# Design review: a minibinder against a bacterial dehydratase

## The starting design and how it sat

The target was a bacterial dehydratase, or possibly one domain of it: MENYTIETIALDQSHDFQVKIYPAMVDAFTELSGDINPLHTSKTFAMEKGFHDRVVYGMLTASFYSTLIGVFLPGRNALLQELDTTFRKPVFIGDELTVHGRVIDINTRLSRIEVQASITNQIGQKVSKARIKAGIYAE

The starting design was a 74-residue helical minibinder: GLEEIYALAQIAINTDDYDEADKAEKEIWAKLEEYKGSDYSEETLSLVRKIAIALDDENKEEARKLLRQLGFKV

Predicted structure:
């Protein structure tokens, strides 16, 4: 877990990490969220809609932006304040996602950073993008 | 050079294809990294960076404004 402060965080500082999507993650997100929509829970239903498998929740993939902010960039003292995300492509079980973030603005007066982020799949397609505002609390 | 930034930005501004726009933006960020060891001023590098950010926001008007500040006719 990283521990950058408003003074140690740098403009254009970046971080990448990878996550593979397992069936258990999707099942856990159903339980956690209560979103029982058959698009996410029934392969048969998803196939009738033209997908090759049940579709992974957009919000499950968006949760990795929380990991990006709270664990890596800036890490421990972060408070995620705003997430603006767009889902571009469906995600499926077995996909290998790369989560990327770059610090694009630092406001030292407000103790706040802005992070430009994206998630790409194993064939290089951007499946979502985000603009994130996070506070960095003093220790 | 900066002509490459202009060409890439124009692709991103004018395309209807998100993948093409994303690729052009990525190339601008790569060029900016190359330029950090160059003779370009910090002001010039800051404008290139702001162009990339504006393109990511799909803010075409801001991207055009910044290109004009770099000296290009848009």
């Amino acid at each position: 877990m990283e521990n950058y402060t408003i003074e140690t965080i740098a403009l254009d500082q970046s971080h990448d990490f990878q996550v593979k999507i397992y069936p258990a993650m999707v099942d856990a997100f159903t339980e956690l969220s209560g979103d029982i929509n058959p698009l996410h829970t029934s392969k048969t239903f998803a196939m009738e809609k033209g997908f090759h498998d049940r579709v992974v929740y957009g919000m499950l993939t968006a949760s990795f932006y929380s990991t990006l902010i709270g664990v890596f960039l800036p890490g421990r003292n972060a408070l995620l304040q705003e997430l603006d995300t767009t889902f571009r492509k469906p995600v499926f079980i077995g996909d290998e996602l790369t989560v990327h973030g770059r610090v694009i603005d630092i406001n030292t007066r407000l103790s706040r950073i802005e992070v430009q982020a994206s998630i790409t799949n194993q064939i290089g397609q951007k499946v979502s993008k985000a603009r994130i505002k996070a506070g960095i609390y003093a220790e | 050079g900066l002509e490459e930034i202009y060409a890439l930005a124009q692709i991103a501004i004018n395309t209807d294809d998100y993948d093409e726009a994303d690729k052009a933006e990525k190339e601008i960020w790569a060029k900016l990294e190359e330029y950090k060891g160059s003779d370009y001023s910090e002001e010039t590098l800051s404008l290139v960076r702001k162009i990339a950010i504006a393109l990511d926001d799909e803010n075409k008007e801001e991207a055009r404004k910044l290109l004009r500040q770099l000296g290009f006719k848009v």

All structures and outcomes described here were computed, and none was measured in an experiment.

The binder laid its second and third helices across a largely basic patch of strands and loops. From helix 2, Tyr18 rested against target Arg88, Asp19 paired with target Lys89, Asp22 bridged target Arg88 and Lys126, and Trp29 lay against target Arg102.

From helix 3, Arg49 reached target Leu11, Asp12 and Ile104, while Ile53 also leaned on that isoleucine. Binder Asp56 engaged target Gln116, Lys129 and Arg131, binder Asp57 paired with target Arg131, and Glu58 in the following binder loop bridged target Arg88 and Lys129.

## The edge near target Arg88

In the first round, with methionine in place of binder Tyr18, predicted affinity rose above that of the starting design. Both side chains lay against target Arg88, which lost its salt bridge to binder Glu58 after the swap. Flexible methionine may have fitted the arginine's hydrocarbon stem better than a rigid ring. This variant became the working design.

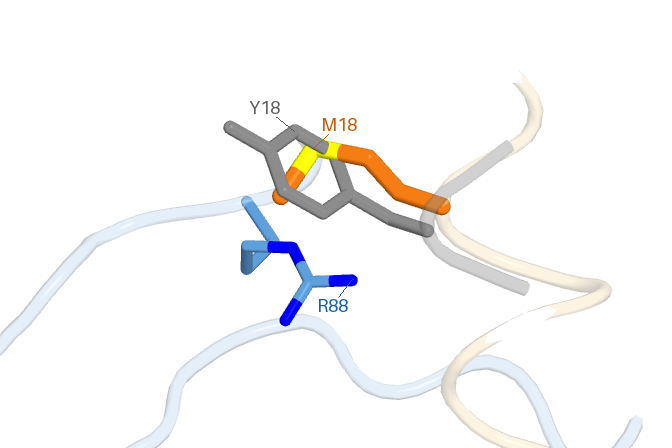
Methionine in place of binder Tyr18 beside target Arg88, with the old side chain gray, the new one orange and target residues blue. In every panel, a dashed line is a polar contact in that particular model; the description keeps to bonds found in a majority of the models.

Aspartate in place of binder Glu58 seemed to hurt modelled binding. The shorter acid kept the salt bridge to target Lys129. Nearby, binder Ile53 gained a backbone hydrogen bond to target Gln116, but binder Asp56 lost its bridge to target Arg131, which may have been the greater change. Glutamate stayed.

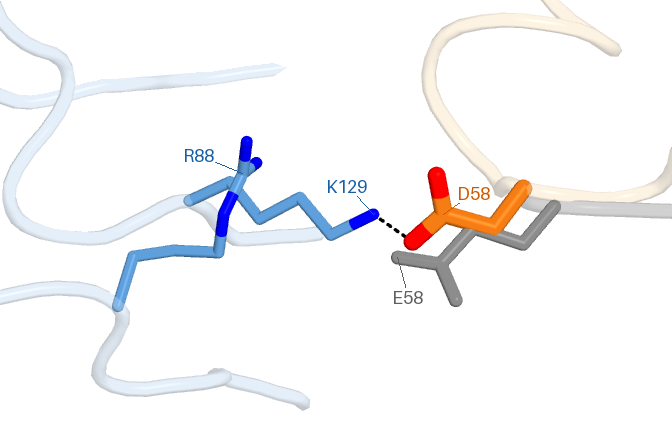
Aspartate in place of binder Glu58, with target Arg88 and Lys129.

## The helices across the target's strands

Judged against the working design, proline in place of binder Lys36 conferred greatly diminished predicted binding. The lysine had formed a salt bridge with target Asp12, and the variant could not be placed reliably on the target. Proline removed the charge and may also have distorted helix 2.

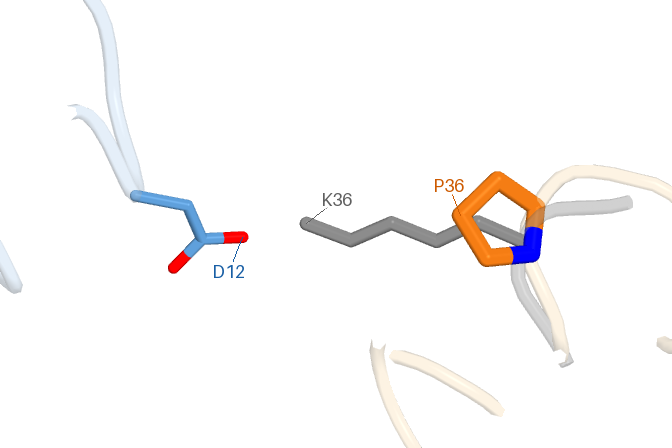
Proline in place of binder Lys36, laid onto the earlier design's pose, with target Asp12.

Modelling suggested that, with lysine in place of Glu25, the binder lost affinity. The helix 2 glutamate had only grazed target Gln116 and Lys126, whereas lysine brought a positive charge close to target Arg88 and Lys126. Repulsion plausibly contributed, as did binder Asp56 losing polar contacts with target Gln116, Lys126 and Lys129.

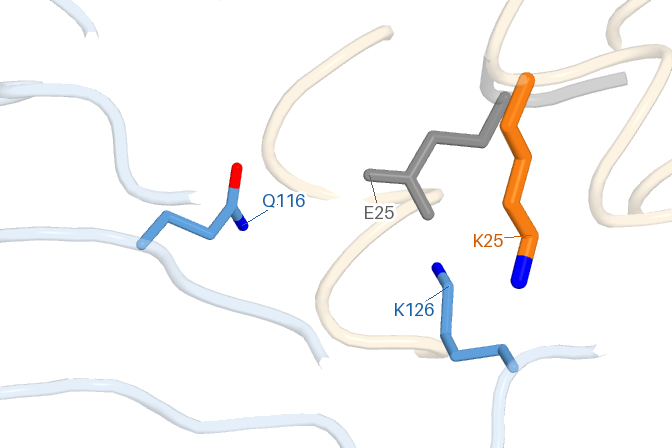
Lysine in place of binder Glu25, with target Gln116 and Lys126.

With tryptophan in place of binder Ile53, predicted recognition of the target was far poorer. Isoleucine had made a hydrophobic contact from helix 3 to target Ile104, and no dependable bound arrangement emerged for the variant. The indole was probably too large for that space.

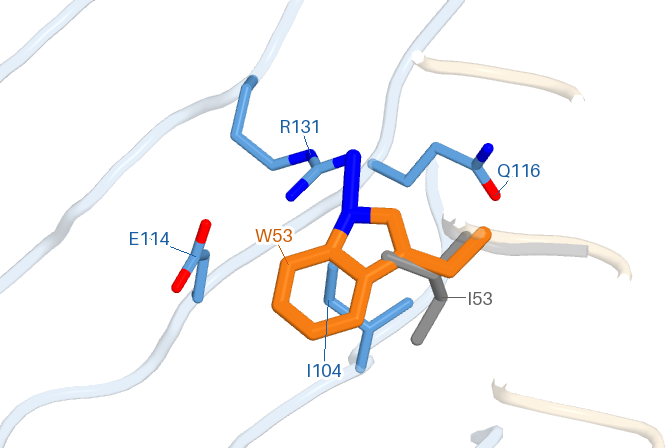
Tryptophan in place of binder Ile53, with target Ile104, Glu114, Gln116 and Arg131.

For computed binding, aspartate in place of binder Glu25 was detrimental. The shorter acid made no lasting contact, giving up even the light touch on target Gln116 and Lys126. Among other rearrangements, binder Lys36 lost its bridge to target Asp12 and binder Asp56 its bridge to target Lys126. Keeping the charge was apparently not enough.

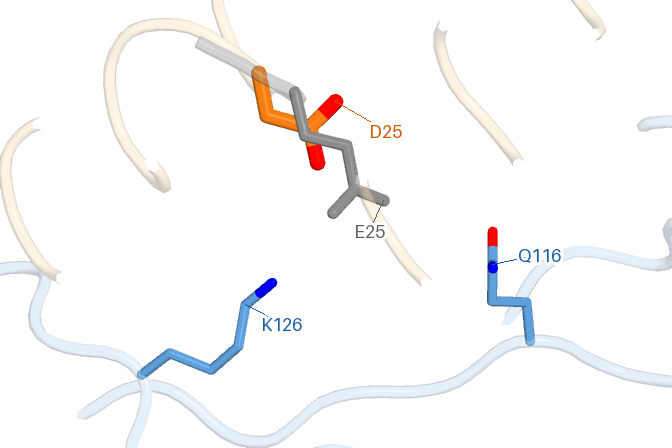
Aspartate in place of binder Glu25, with target Gln116 and Lys126.

With aspartate in place of binder Glu33, expected affinity climbed above that of the working design. Either acid formed a salt bridge with target Arg102, but binder Trp29, a turn away on helix 2, now also rested on target Ile104. The shorter side chain may have let the helix settle closer. The swap was carried forward alongside binder Met18.

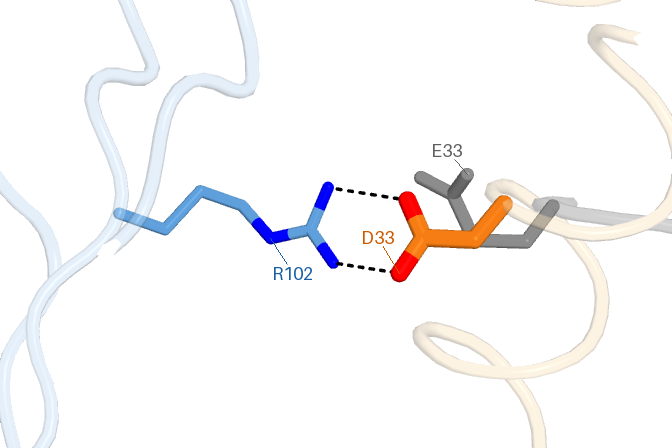
Aspartate in place of binder Glu33, with target Arg102.

Glutamine in place of binder Glu25 appeared to hurt predicted binding badly. In the updated working design, the glutamate formed a salt bridge with target Lys126, which the neutral amide only brushed. Binder Trp29 also came away from target Ile104. The lost bridge probably mattered, although charge alone did not explain a larger setback than lysine had caused in the earlier design.

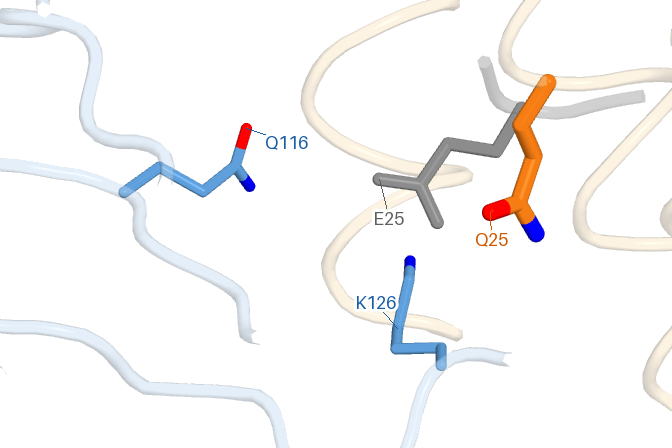
Glutamine in place of binder Glu25, with target Gln116 and Lys126.

## The two flanks, at target Asp12 and Arg88

Compared with the working design, glutamate in place of binder Lys36 gave much weaker predicted binding. Lysine had lain against target Asp12 and paired with its charge, while the variant had no trustworthy placement. Two acids would be expected to repel there, and together with the proline result this suggested that the positive charge mattered.

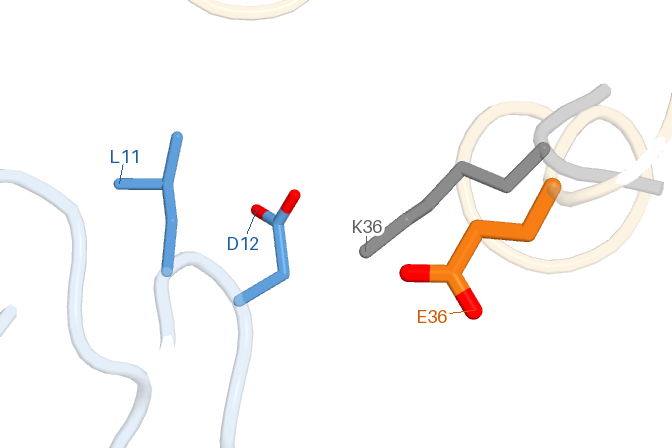
Glutamate in place of binder Lys36, laid onto the earlier design's pose, with target Leu11 and Asp12.

Modelling indicated that, with asparagine in place of Arg49, the binder lost a great deal of affinity. Arginine had stretched from helix 3 to lie on target Leu11 and bridge target Asp12, whereas asparagine scarcely reached the aspartate. Binder Lys36 also ended up near the like charge of target Arg102. The loss of both reach and charge probably counted.

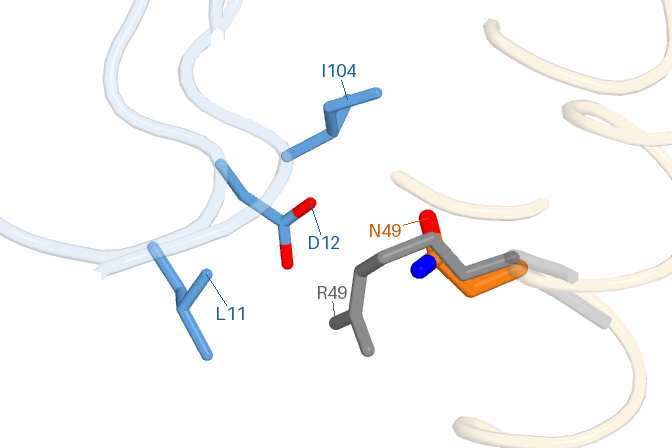
Asparagine in place of binder Arg49, with target Leu11, Asp12 and Ile104.

In the variant with lysine in place of binder Glu58, predicted recognition of the target was essentially intact. This held even though the salt bridge to target Lys129 disappeared and the lysine sat near target Arg88. The acid therefore seemed dispensable, and the earlier aspartate result was unlikely to be a matter of charge. The swap was not kept.

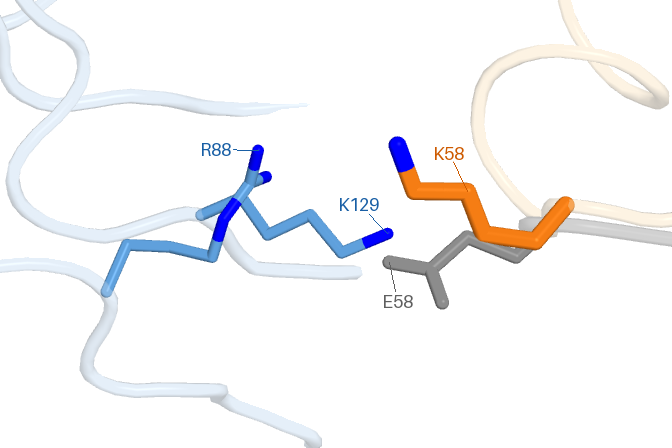
Lysine in place of binder Glu58, with target Arg88 and Lys129.

Tryptophan in place of binder Arg49 was detrimental to modelled binding. The ring covered target Leu11, Asp12 and Ile104, and replaced the salt bridge to Asp12 with a hydrogen bond. Elsewhere, binder Asp33 lost its bridge to target Arg102, and binder Trp29 left target Ile104. Broader packing may explain why tryptophan cost less than asparagine, but arginine stayed.

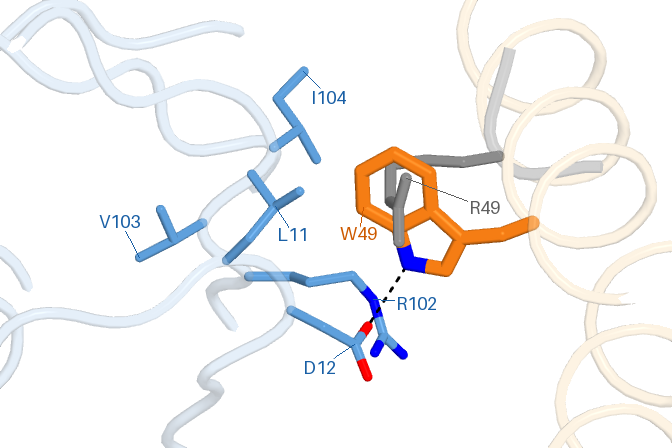
Tryptophan in place of binder Arg49, with target Leu11, Asp12, Arg102, Val103 and Ile104.

## The polar patch around target Gln116 and Lys126

With asparagine in place of binder Asp56, predicted affinity rose above that of the working design. The amide kept the packing against target Gln116 and the backbone hydrogen bond to target Lys129. It gave up the salt bridge to target Lys126 and exchanged the one to target Arg131 for a hydrogen bond. Meanwhile, binder Glu25 took over hydrogen bonding to target Gln116. Removing a charge may have eased crowding among the binder's acids, and the swap joined the working design.

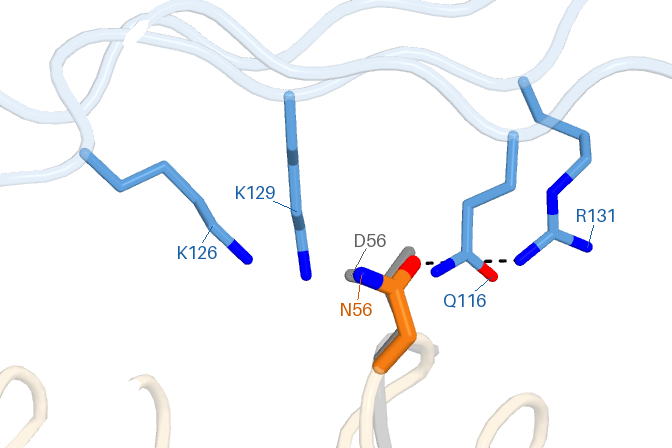
Asparagine in place of binder Asp56, with target Gln116, Lys126, Lys129 and Arg131.

Glutamate in place of binder Asp22 seemed to weaken computed binding. The longer acid still paired with target Arg88 and lay against target Lys126, but no longer formed a salt bridge with the lysine. Aspartate apparently had the length to serve both partners, and it was retained.

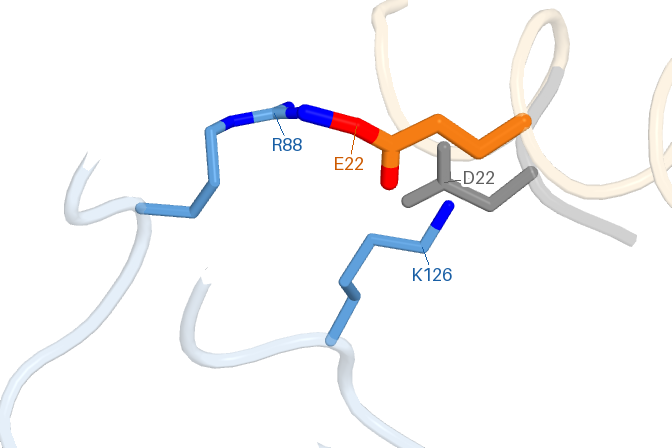
Glutamate in place of binder Asp22, with target Arg88 and Lys126.

## Outlying positions and the contact with target Arg131

Judged against the working design, phenylalanine in place of binder Tyr35 conferred no appreciable change in predicted binding. Neither ring at this helix 2 position made sustained contact with the target, which probably explained why the hydroxyl was not missed. Tyrosine stayed.

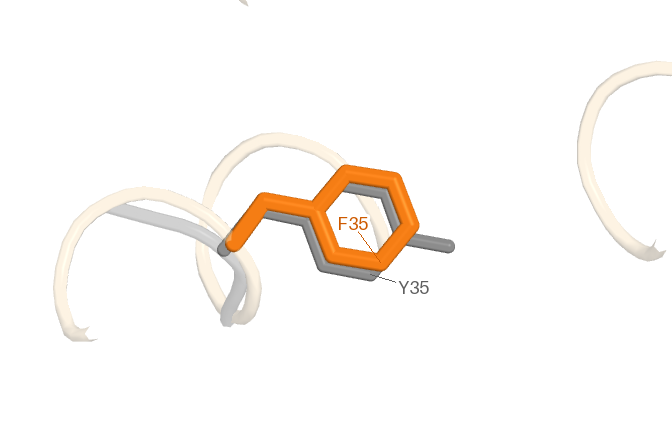
Phenylalanine in place of binder Tyr35, with no target residue close enough to draw.

Modelling suggested that, with arginine in place of Tyr6, the binder retained about the same affinity. This helix 1 position did not engage the target before or after the swap, so the new charge was presumably too distant to matter. The working design was unchanged.

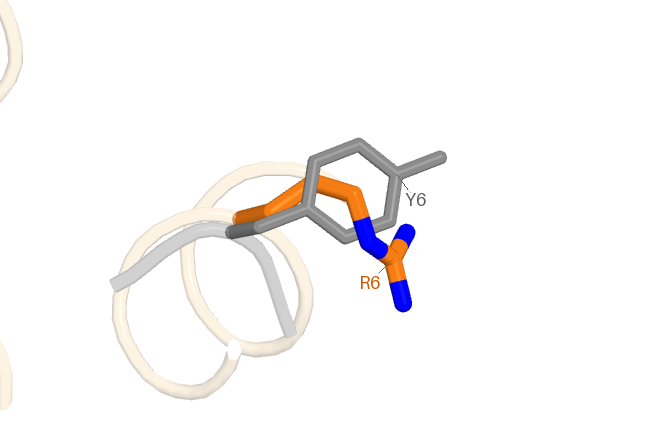
Arginine in place of binder Tyr6, with no target residue near enough to show.

With leucine in place of binder Asn56, predicted recognition was much poorer. Leucine preserved the packing against target Gln116 and the backbone bond to target Lys129, but its side chain could not hydrogen bond to target Arg131. Binder Glu25 also lost its hydrogen bond to target Gln116. The site appeared to need a polar group, which aspartate and asparagine had both supplied.

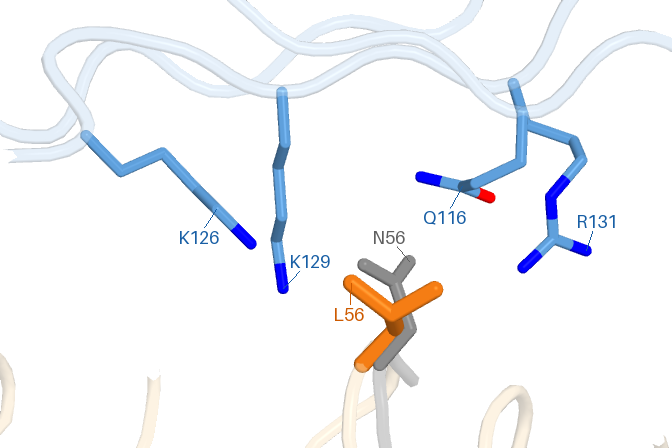
Leucine in place of binder Asn56, with target Gln116, Lys126, Lys129 and Arg131.

For predicted binding, glycine in place of binder Asp39 was roughly neutral. Neither residue at this loop position held a contact with the target, and the lost charge and added flexibility seemed to be tolerated. This round left the working design as it was.

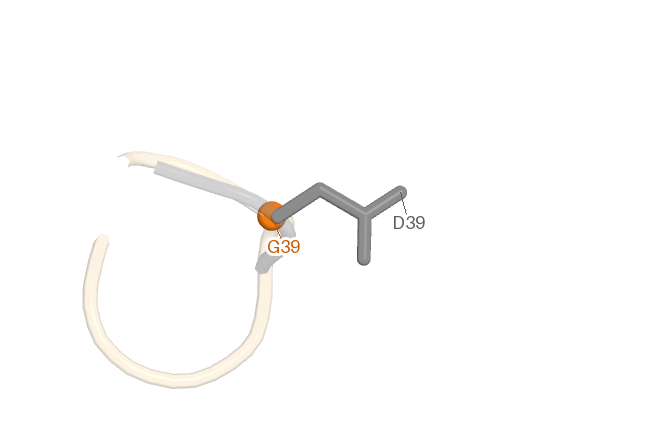
Glycine in place of binder Asp39, with no target residue close enough to draw.

## The whole interface

The best design overall carried methionine in place of Tyr18, aspartate in place of Glu33 and asparagine in place of Asp56. It was predicted to bind far better than the starting design, and its interface was modelled with confidence.

Its sequence was: GLEEIYALAQIAINTDDMDEADKAEKEIWAKLDEYKGSDYSEETLSLVRKIAIALNDENKEEARKLLRQLGFKV

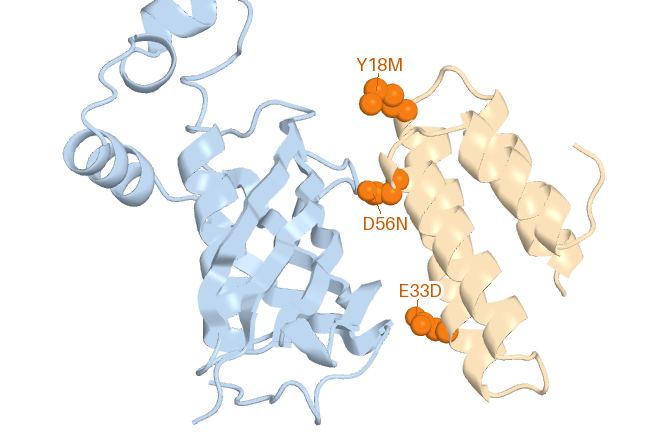
The final complex, with the target pale blue, the binder pale orange and the side chains that differ from the start as orange spheres.

The predictions favored a binder that met the target's basic residues with acids of particular lengths along helix 2: Asp22 for target Arg88 and Lys126, Glu25 for target Lys126 and neighboring Gln116, and Asp33 for target Arg102. Around target Asp12, they favored the long, positive side chains of binder Lys36 and Arg49. Hydrophobic packing came from binder Met18 against target Arg88, and from binder Trp29 and Ile53 against target Ile104. At binder position 56, a neutral amide able to hydrogen bond to target Arg131 fared best. Binder Asp19, Trp29 and Asp57 made contacts but were never varied, so their preferences remained open.

The predictions weighed most heavily against proline or glutamate at binder position 36, asparagine at 49, a bulky ring at 53, leucine at 56 and glutamine at 25. They also disfavored lengthening the acid at 22, shortening it at 25 or 58, lysine at 25 and tryptophan at 49. Binder positions 6, 35 and 39 tolerated the swaps tried, as 58 tolerated lysine. Across this charged surface, the predictions favored side chains with suitable reach and hydrogen bonding as well as complementary charge.